# Mutating a nanobody against a Reichenbachiella lipocalin-like protein

The target was a lipocalin-like domain-containing protein from Reichenbachiella, possibly a single domain of it.

Target sequence: MKKIYLTSLIIIAGLAFYACNSSNENTSKVSESLVGDWKVQWITYPDQSAPSNDSINYTMNGEMNILGNGKITINAFGYKNCIFGTDTLIHTLNWEVPSDTILNLTNDGDKYGIPYTIIELAENKVKLQLVEDVYLFLTK

Starting nanobody: EVQLVESGGGQVETGGSLRLSCQASGSISSFKFMAWFRQRPGKEREFVATIFMQSDYTTYGSSVKGRFTISRDNAKSTVYLQMNSLKPEDTAVYYCYAQKFVDFSWGQGTQVTVSS

Predicted structure:
Amino acid sequence: MKKIYLTSLIIIAGLAFYACNSSNENTSKVSESLVGDWKVQWITYPDQSAPSNDSINYTMNGEMNILGNGKITINAFGYKNCIFGTDTLIHTLNWEVPSDTILNLTNDGDKYGIPYTIIELAENKVKLQLVEDVYLFLTK
Amino acid sequence: EVQLVESGGGQVETGGSLRLSCQASGSISSFKFMAWFRQRPGKEREFVATIFMQSDYTTYGSSVKGRFTISRDNAKSTVYLQMNSLKPEDTAVYYCYAQKFVDFSWGQGTQVTVSS
Repeated sequence: MKKIYLTSLIIIAGLAFYACNSSNENTSKVSESLVGDWKVQWITYPDQSAPSNDSINYTMNGEMNILGNGKITINAFGYKNCIFGTDTLIHTLNWEVPSDTILNLTNDGDKYGIPYTIIELAENKVKLQLVEDVYLFLTK
Repeated sequence: EVQLVESGGGQVETGGSLRLSCQASGSISSFKFMAWFRQRPGKEREFVATIFMQSDYTTYGSSVKGRFTISRDNAKSTVYLQMNSLKPEDTAVYYCYAQKFVDFSWGQGTQVTVSS
């Protein structure tokens, strides 16, 4: 009885280890590089042909605390003419790396998340893109 | 939490047109932007079109520029995607997306099928 349980546990643990290493090695490296406390700048670039609106701030600042347990806390700083109209927004989401070029953020209960494309990934700098002209710059 | 509901999908012949609608459960004028994404068979979800709510500035993916138009009606809390000159490669599930800053919502998706 105890012998059978120990053998089964070792086999199950070994298979899980190989599956994780063989199928997710690059995404594990990406995930480890993302964990940390980041200063974040959200930057939106309008088309050059579009009229500018000086009363709307297209750049926002904040922080992202990316945790190894799959949670991310986002603090966004509001200021005059911010479209959110608050001083600080605090939001907790889930994060995952479904491929080595995607950081996906989800709300609890959502079927899908926000799929940021990872454009640059370095020790102290990450550049993300959501759609044309919407970028996030993360720095330590 | 804002709910998004897409409609207007269906089957259409090559060269035809469809208009997708995305109705929000609250005011869309407070969002930073709303967008359409699509997932074609066997592909990752990809960007289609964006409208920035404070400026009415719009952007498009290169494969749809000139054929698709994103627009909105604040009174109806609705964003539209007018799709013209449809091609078989436009066959996908189309998803509405809304960004209020760090808060976001997805719709459930609507199927568009373009037949030869």

The target site combined largely hydrophobic strand residues, including Leu89, Ile114, Leu130, Val131 and Val134, with loops bearing Phe84, Tyr112, Glu132 and Asp133. Numbering runs sequentially along each chain, without an antibody scheme.

All structures and outcomes came from computational prediction rather than laboratory measurement. Each candidate carried one nanobody mutation and was compared with the baseline, the best design up to that point.

## Phe52Asn

Phe52, in CDR2, lay against target Thr44 and Val134. The Phe52Asn variant was predicted to bind less strongly and was set aside. It could not be placed reliably on the target, perhaps because a small polar amide was a poor substitute for a ring covering nonpolar surface.

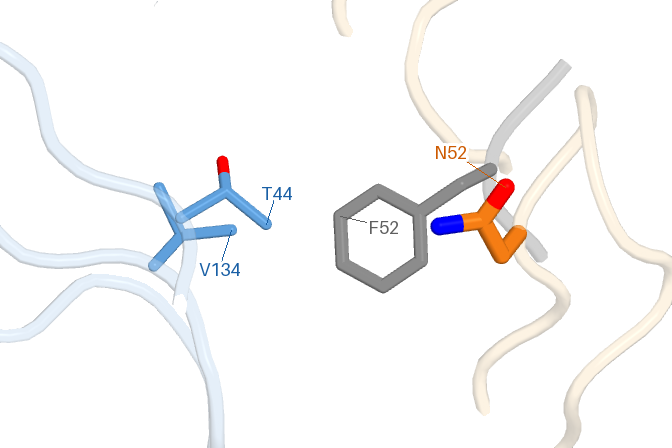
Phe52Asn beside target Thr44 and Val134, with the old side chain gray, the new one orange and target residues blue. Throughout, dashed lines are the polar contacts of just the one model drawn; the discussion ignores those that don't recur across predictions.

## Tyr57Arg

Tyr57, in CDR2, touched target Pro46, Asp47 and Ala50, and hydrogen-bonded to Asp133 and the Asp47 backbone. Tyr57Arg was a predicted gain for binding and became the baseline. Arginine gave up those loop contacts but formed a salt bridge with Asp133, suggesting that this carboxylate preferred a charged partner to a neutral hydroxyl.

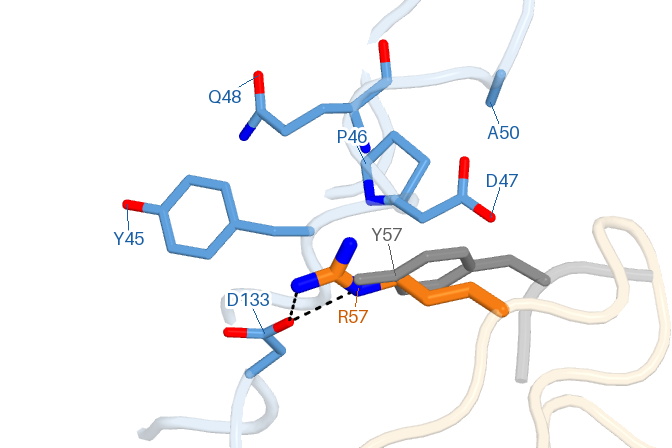
Tyr57Arg with target Tyr45, Pro46, Asp47, Ala50 and Asp133.

## Val102Thr

Val102, in CDR3, rested on target His91. The computed effect of Val102Thr on binding was unfavorable, so valine stayed. Threonine hydrogen-bonded to His91 and reached target Leu89, while nanobody Phe33 lost target Leu130. The new bond may not have repaid the cost of stripping water from a hydroxyl.

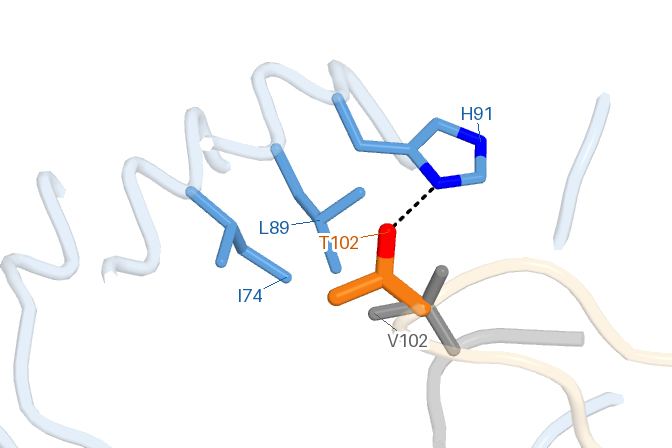
Val102Thr with target Ile74, Leu89 and His91.

## Tyr97Lys

Tyr97, at the base of CDR3, contacted target Leu130. With Tyr97Lys, predicted binding deteriorated sharply, and the mutation was dropped. No dependable binding arrangement emerged. Replacing a rigid ring with a flexible, charged chain plausibly suited this hydrophobic patch poorly.

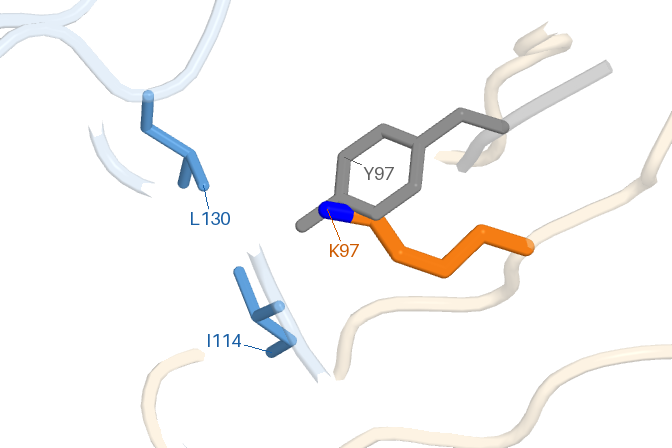
Tyr97Lys near target Ile114 and Leu130.

## Thr59Arg

Thr59, in CDR2, sat against target Glu132 and Asp133. The computed outcome of Thr59Arg was negative for binding, leaving the baseline unchanged. The nanobody shifted, and Arg59 touched target Asp47 and Asp133. Meanwhile, Arg57 lost its salt bridge and nanobody Phe101 lost target Trp42 and Ala76. Another arginine near the acidic residues apparently disrupted the existing pairing.

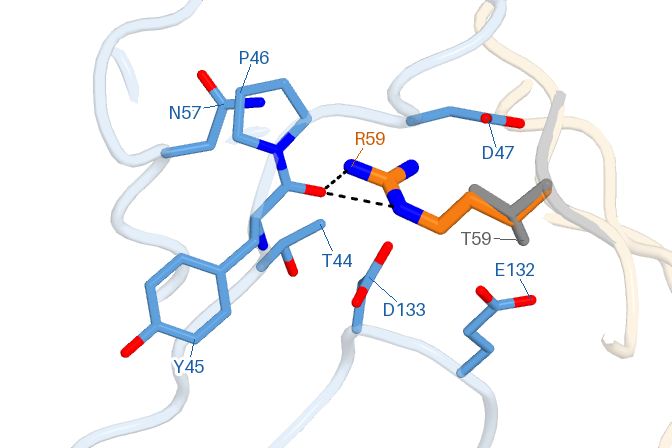
Thr59Arg with target Asp47, Glu132 and Asp133, the old binder laid onto the new pose.

## Phe52Ala

In this baseline, Phe52 contacted target Thr44, Asp133 and Val134. The Phe52Ala variant was predicted to bind far less strongly and was discarded. Its position on the target was uncertain. Alanine is nonpolar but tiny, so removing the ring likely left that surface uncovered.

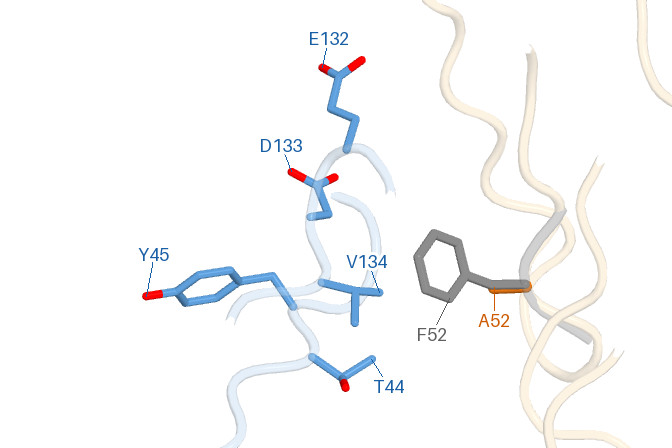
Phe52Ala laid onto the earlier design's pose, near target Thr44, Asp133 and Val134.

## Phe33Leu

Phe33, in CDR1, lay across target Leu130, Val131 and Val134. Phe33Leu was a large predicted gain for binding and joined Tyr57Arg in the baseline.

Leucine only grazed Leu130 and Val134, so its own contacts did not explain the gain. Nearby, nanobody Lys32 gained a hydrogen bond to target Thr44 and contact with Tyr58. Nanobody Phe37 exchanged target Leu130 for Pro115, while Tyr95 and Tyr97 loosened their contacts. The smaller side chain may have let its neighbors settle more favorably.

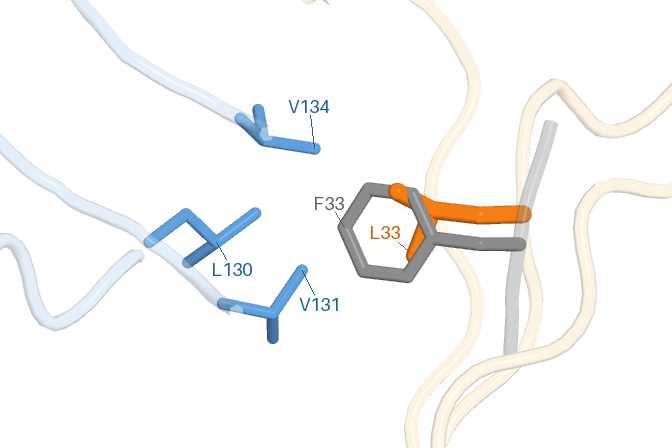
Phe33Leu with target Leu130, Val131 and Val134.

## Phe101Pro

Phe101, in CDR3, nestled among target Trp42, Met60, Ala76, Phe84 and Leu89. The modelled effect of Phe101Pro on binding was strongly unfavorable, and phenylalanine was retained. Proline merely brushed Met60 and Phe84, the nanobody shifted, and its Val102 lost target His91. Proline likely could not fill this hydrophobic pocket, and its constrained backbone may also have distorted the loop.

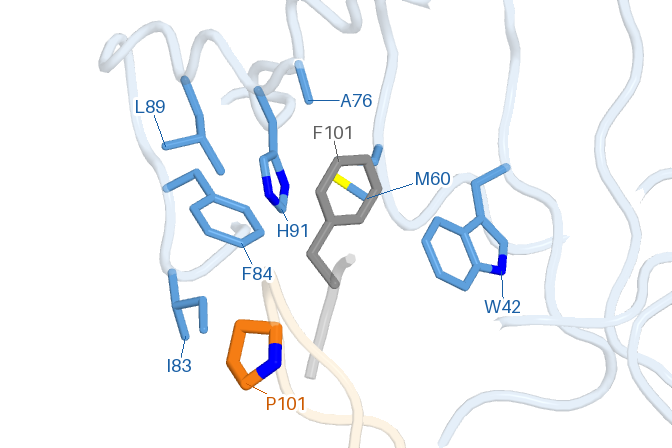
Phe101Pro with target Trp42, Met60, Ala76, Phe84 and Leu89.

## Ser55Lys

Ser55, in CDR2, made glancing contact with target Tyr45, Asp54 and Ile56. Predicted binding fell below the baseline with Ser55Lys, which was not kept. Lysine skimmed Asp54 and Ile56 without forming a salt bridge. Nanobody Lys32 traded target Thr44 and Tyr58 for a hydrogen bond to the Ile83 backbone, so the cost may have been indirect.

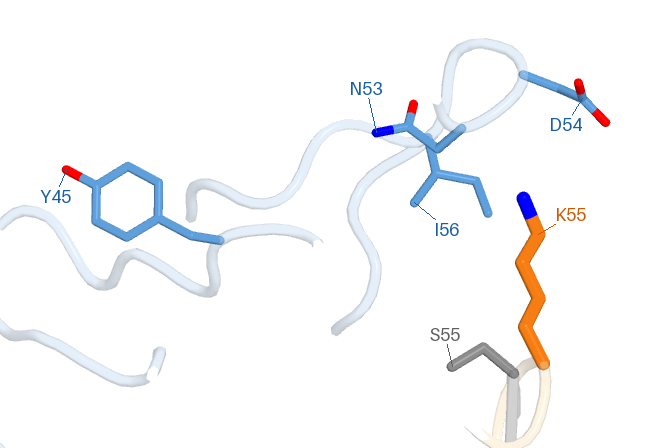
Ser55Lys with target Tyr45, Asp54 and Ile56.

## Val102Thr with Leu33 present

Val102 still rested on target His91 in the updated baseline. Val102Thr again came out negative for computed binding and was left behind. Threonine hydrogen-bonded to His91 and touched target Leu93, while nanobody Gln54 lost target Tyr58. In both backgrounds, a nonpolar side chain seemed worth more here than an added hydrogen bond.

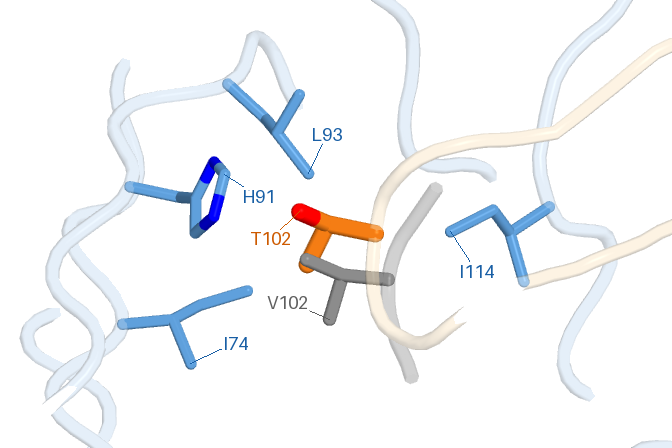
Val102Thr with target Ile74, His91, Leu93 and Ile114.

## Arg57Trp

Arg57 leaned on target Tyr45 and formed the salt bridge with Asp133. The Arg57Trp variant was expected to bind much more weakly, so arginine remained. The prediction gave no trustworthy placement. Tryptophan removed the positive charge, and its rigid bulk may have been hard to accommodate.

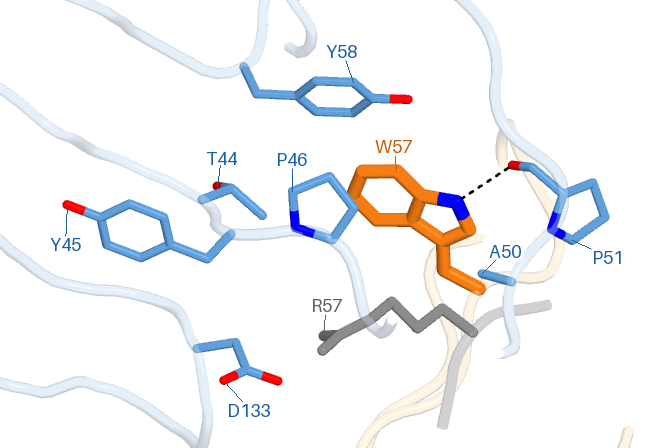
Arg57Trp near target Tyr45, Pro46, Ala50 and Asp133.

## Tyr97Met

Tyr97 now only lightly touched target Gly113, Ile114 and Leu130. Tyr97Met was a large predicted loss for binding and was rejected. Methionine kept just a faint contact with Ile114, and nanobody Phe37 and Trp106 both lost target Pro115. Since neither lysine nor nonpolar methionine substituted well, the ring may have supported neighboring framework residues.

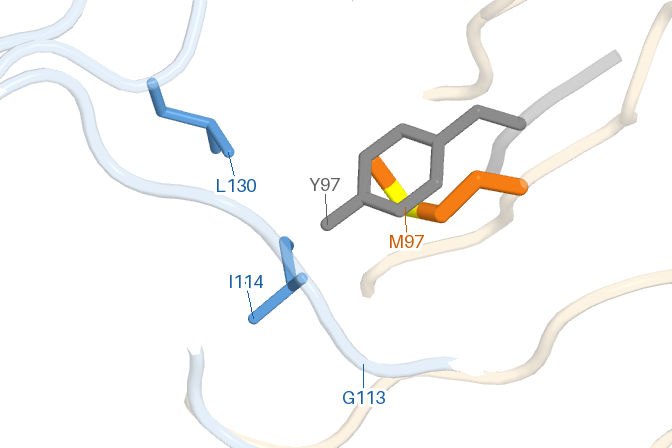
Tyr97Met with target Gly113, Ile114 and Leu130.

## Arg57Tyr

This mutation restored the original tyrosine where Arg57 met target Tyr45 and Asp133. Its computed effect on binding was strongly unfavorable, and the baseline stood. Tyrosine touched target Pro46 and Ala50 and hydrogen-bonded to Asp133 and the Tyr45 and Asp47 backbones, but nanobody Lys32 lost target Thr44 and Tyr58. Neutral hydrogen bonds again seemed unable to match the salt bridge.

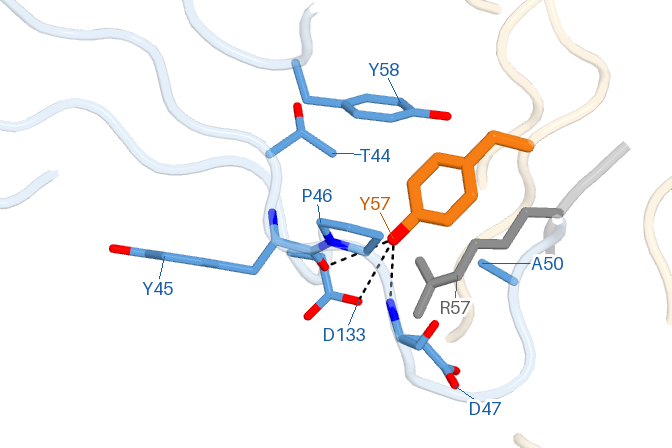
Arg57Tyr with target Tyr45, Pro46, Asp47, Ala50 and Asp133.

## Phe52Tyr

Phe52 covered target Thr44 and Val134 in the baseline. Predicted binding dropped steeply with Phe52Tyr, which was not adopted. Tyrosine kept Thr44 and hydrogen-bonded to target Asp133 but lost Val134. Nanobody Gln54 also lost target Ile56 and Tyr58. Accommodating the hydroxyl may have pulled the ring from its nonpolar seat.

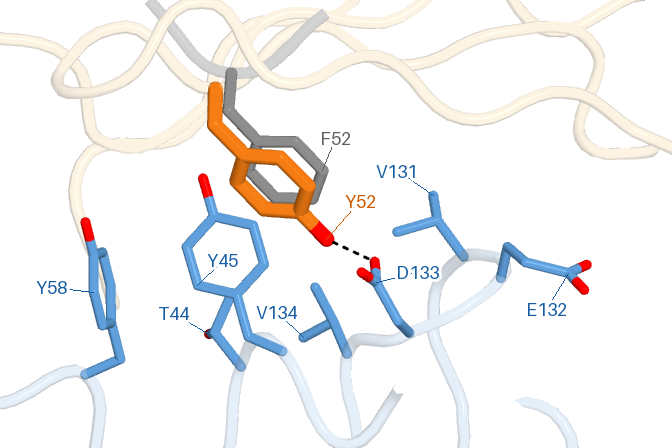
Phe52Tyr with target Thr44, Asp133 and Val134.

## Phe52Leu

Phe52Leu placed a branched side chain where the ring met target Thr44 and Val134. The computed outcome was strongly negative for binding, so Phe52 stayed. The variant had no reliably predicted orientation. Together with asparagine, alanine and tyrosine, this suggested a need for a flat, wholly nonpolar ring.

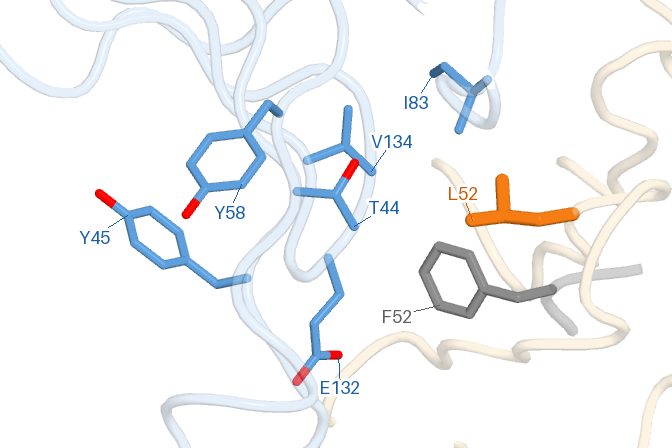
Phe52Leu near target Thr44 and Val134.

## What the predictions favored

The best design carried Tyr57Arg and Phe33Leu. It was predicted to bind far better than the starting nanobody, with moderate confidence in the modelled interface.

Final nanobody: EVQLVESGGGQVETGGSLRLSCQASGSISSFKLMAWFRQRPGKEREFVATIFMQSDRTTYGSSVKGRFTISRDNAKSTVYLQMNSLKPEDTAVYYCYAQKFVDFSWGQGTQVTVSS

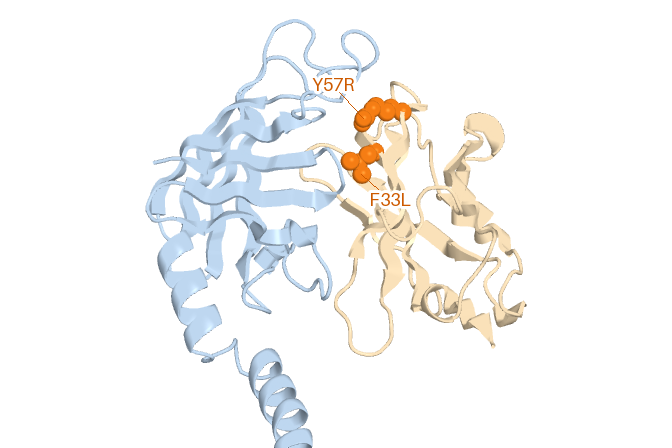
The final complex, with the target pale blue, the binder pale orange and the side chains changed by Phe33Leu and Tyr57Arg as orange spheres.

The predictions favored phenylalanine at nanobody position 101, filling the pocket around target Met60 and Phe84, and at 52, over target Thr44 and Val134. They preferred arginine at 57 opposite target Asp133, valine at 102 against target His91, tyrosine at 97 despite its light contacts, and leucine over phenylalanine at 33. Nanobody Phe37, Phe47, Phe104 and Trp106 supplied further aromatic contacts around target Tyr112 to Pro115 and Val131, although none was mutated.

The predictions argued against adding positive charge at nanobody positions 55, 59 or 97, removing the rings at 52, 97 or 101, and placing aromatics at 57. They also disfavored hydroxyls at 52 and 102, even when those formed new hydrogen bonds.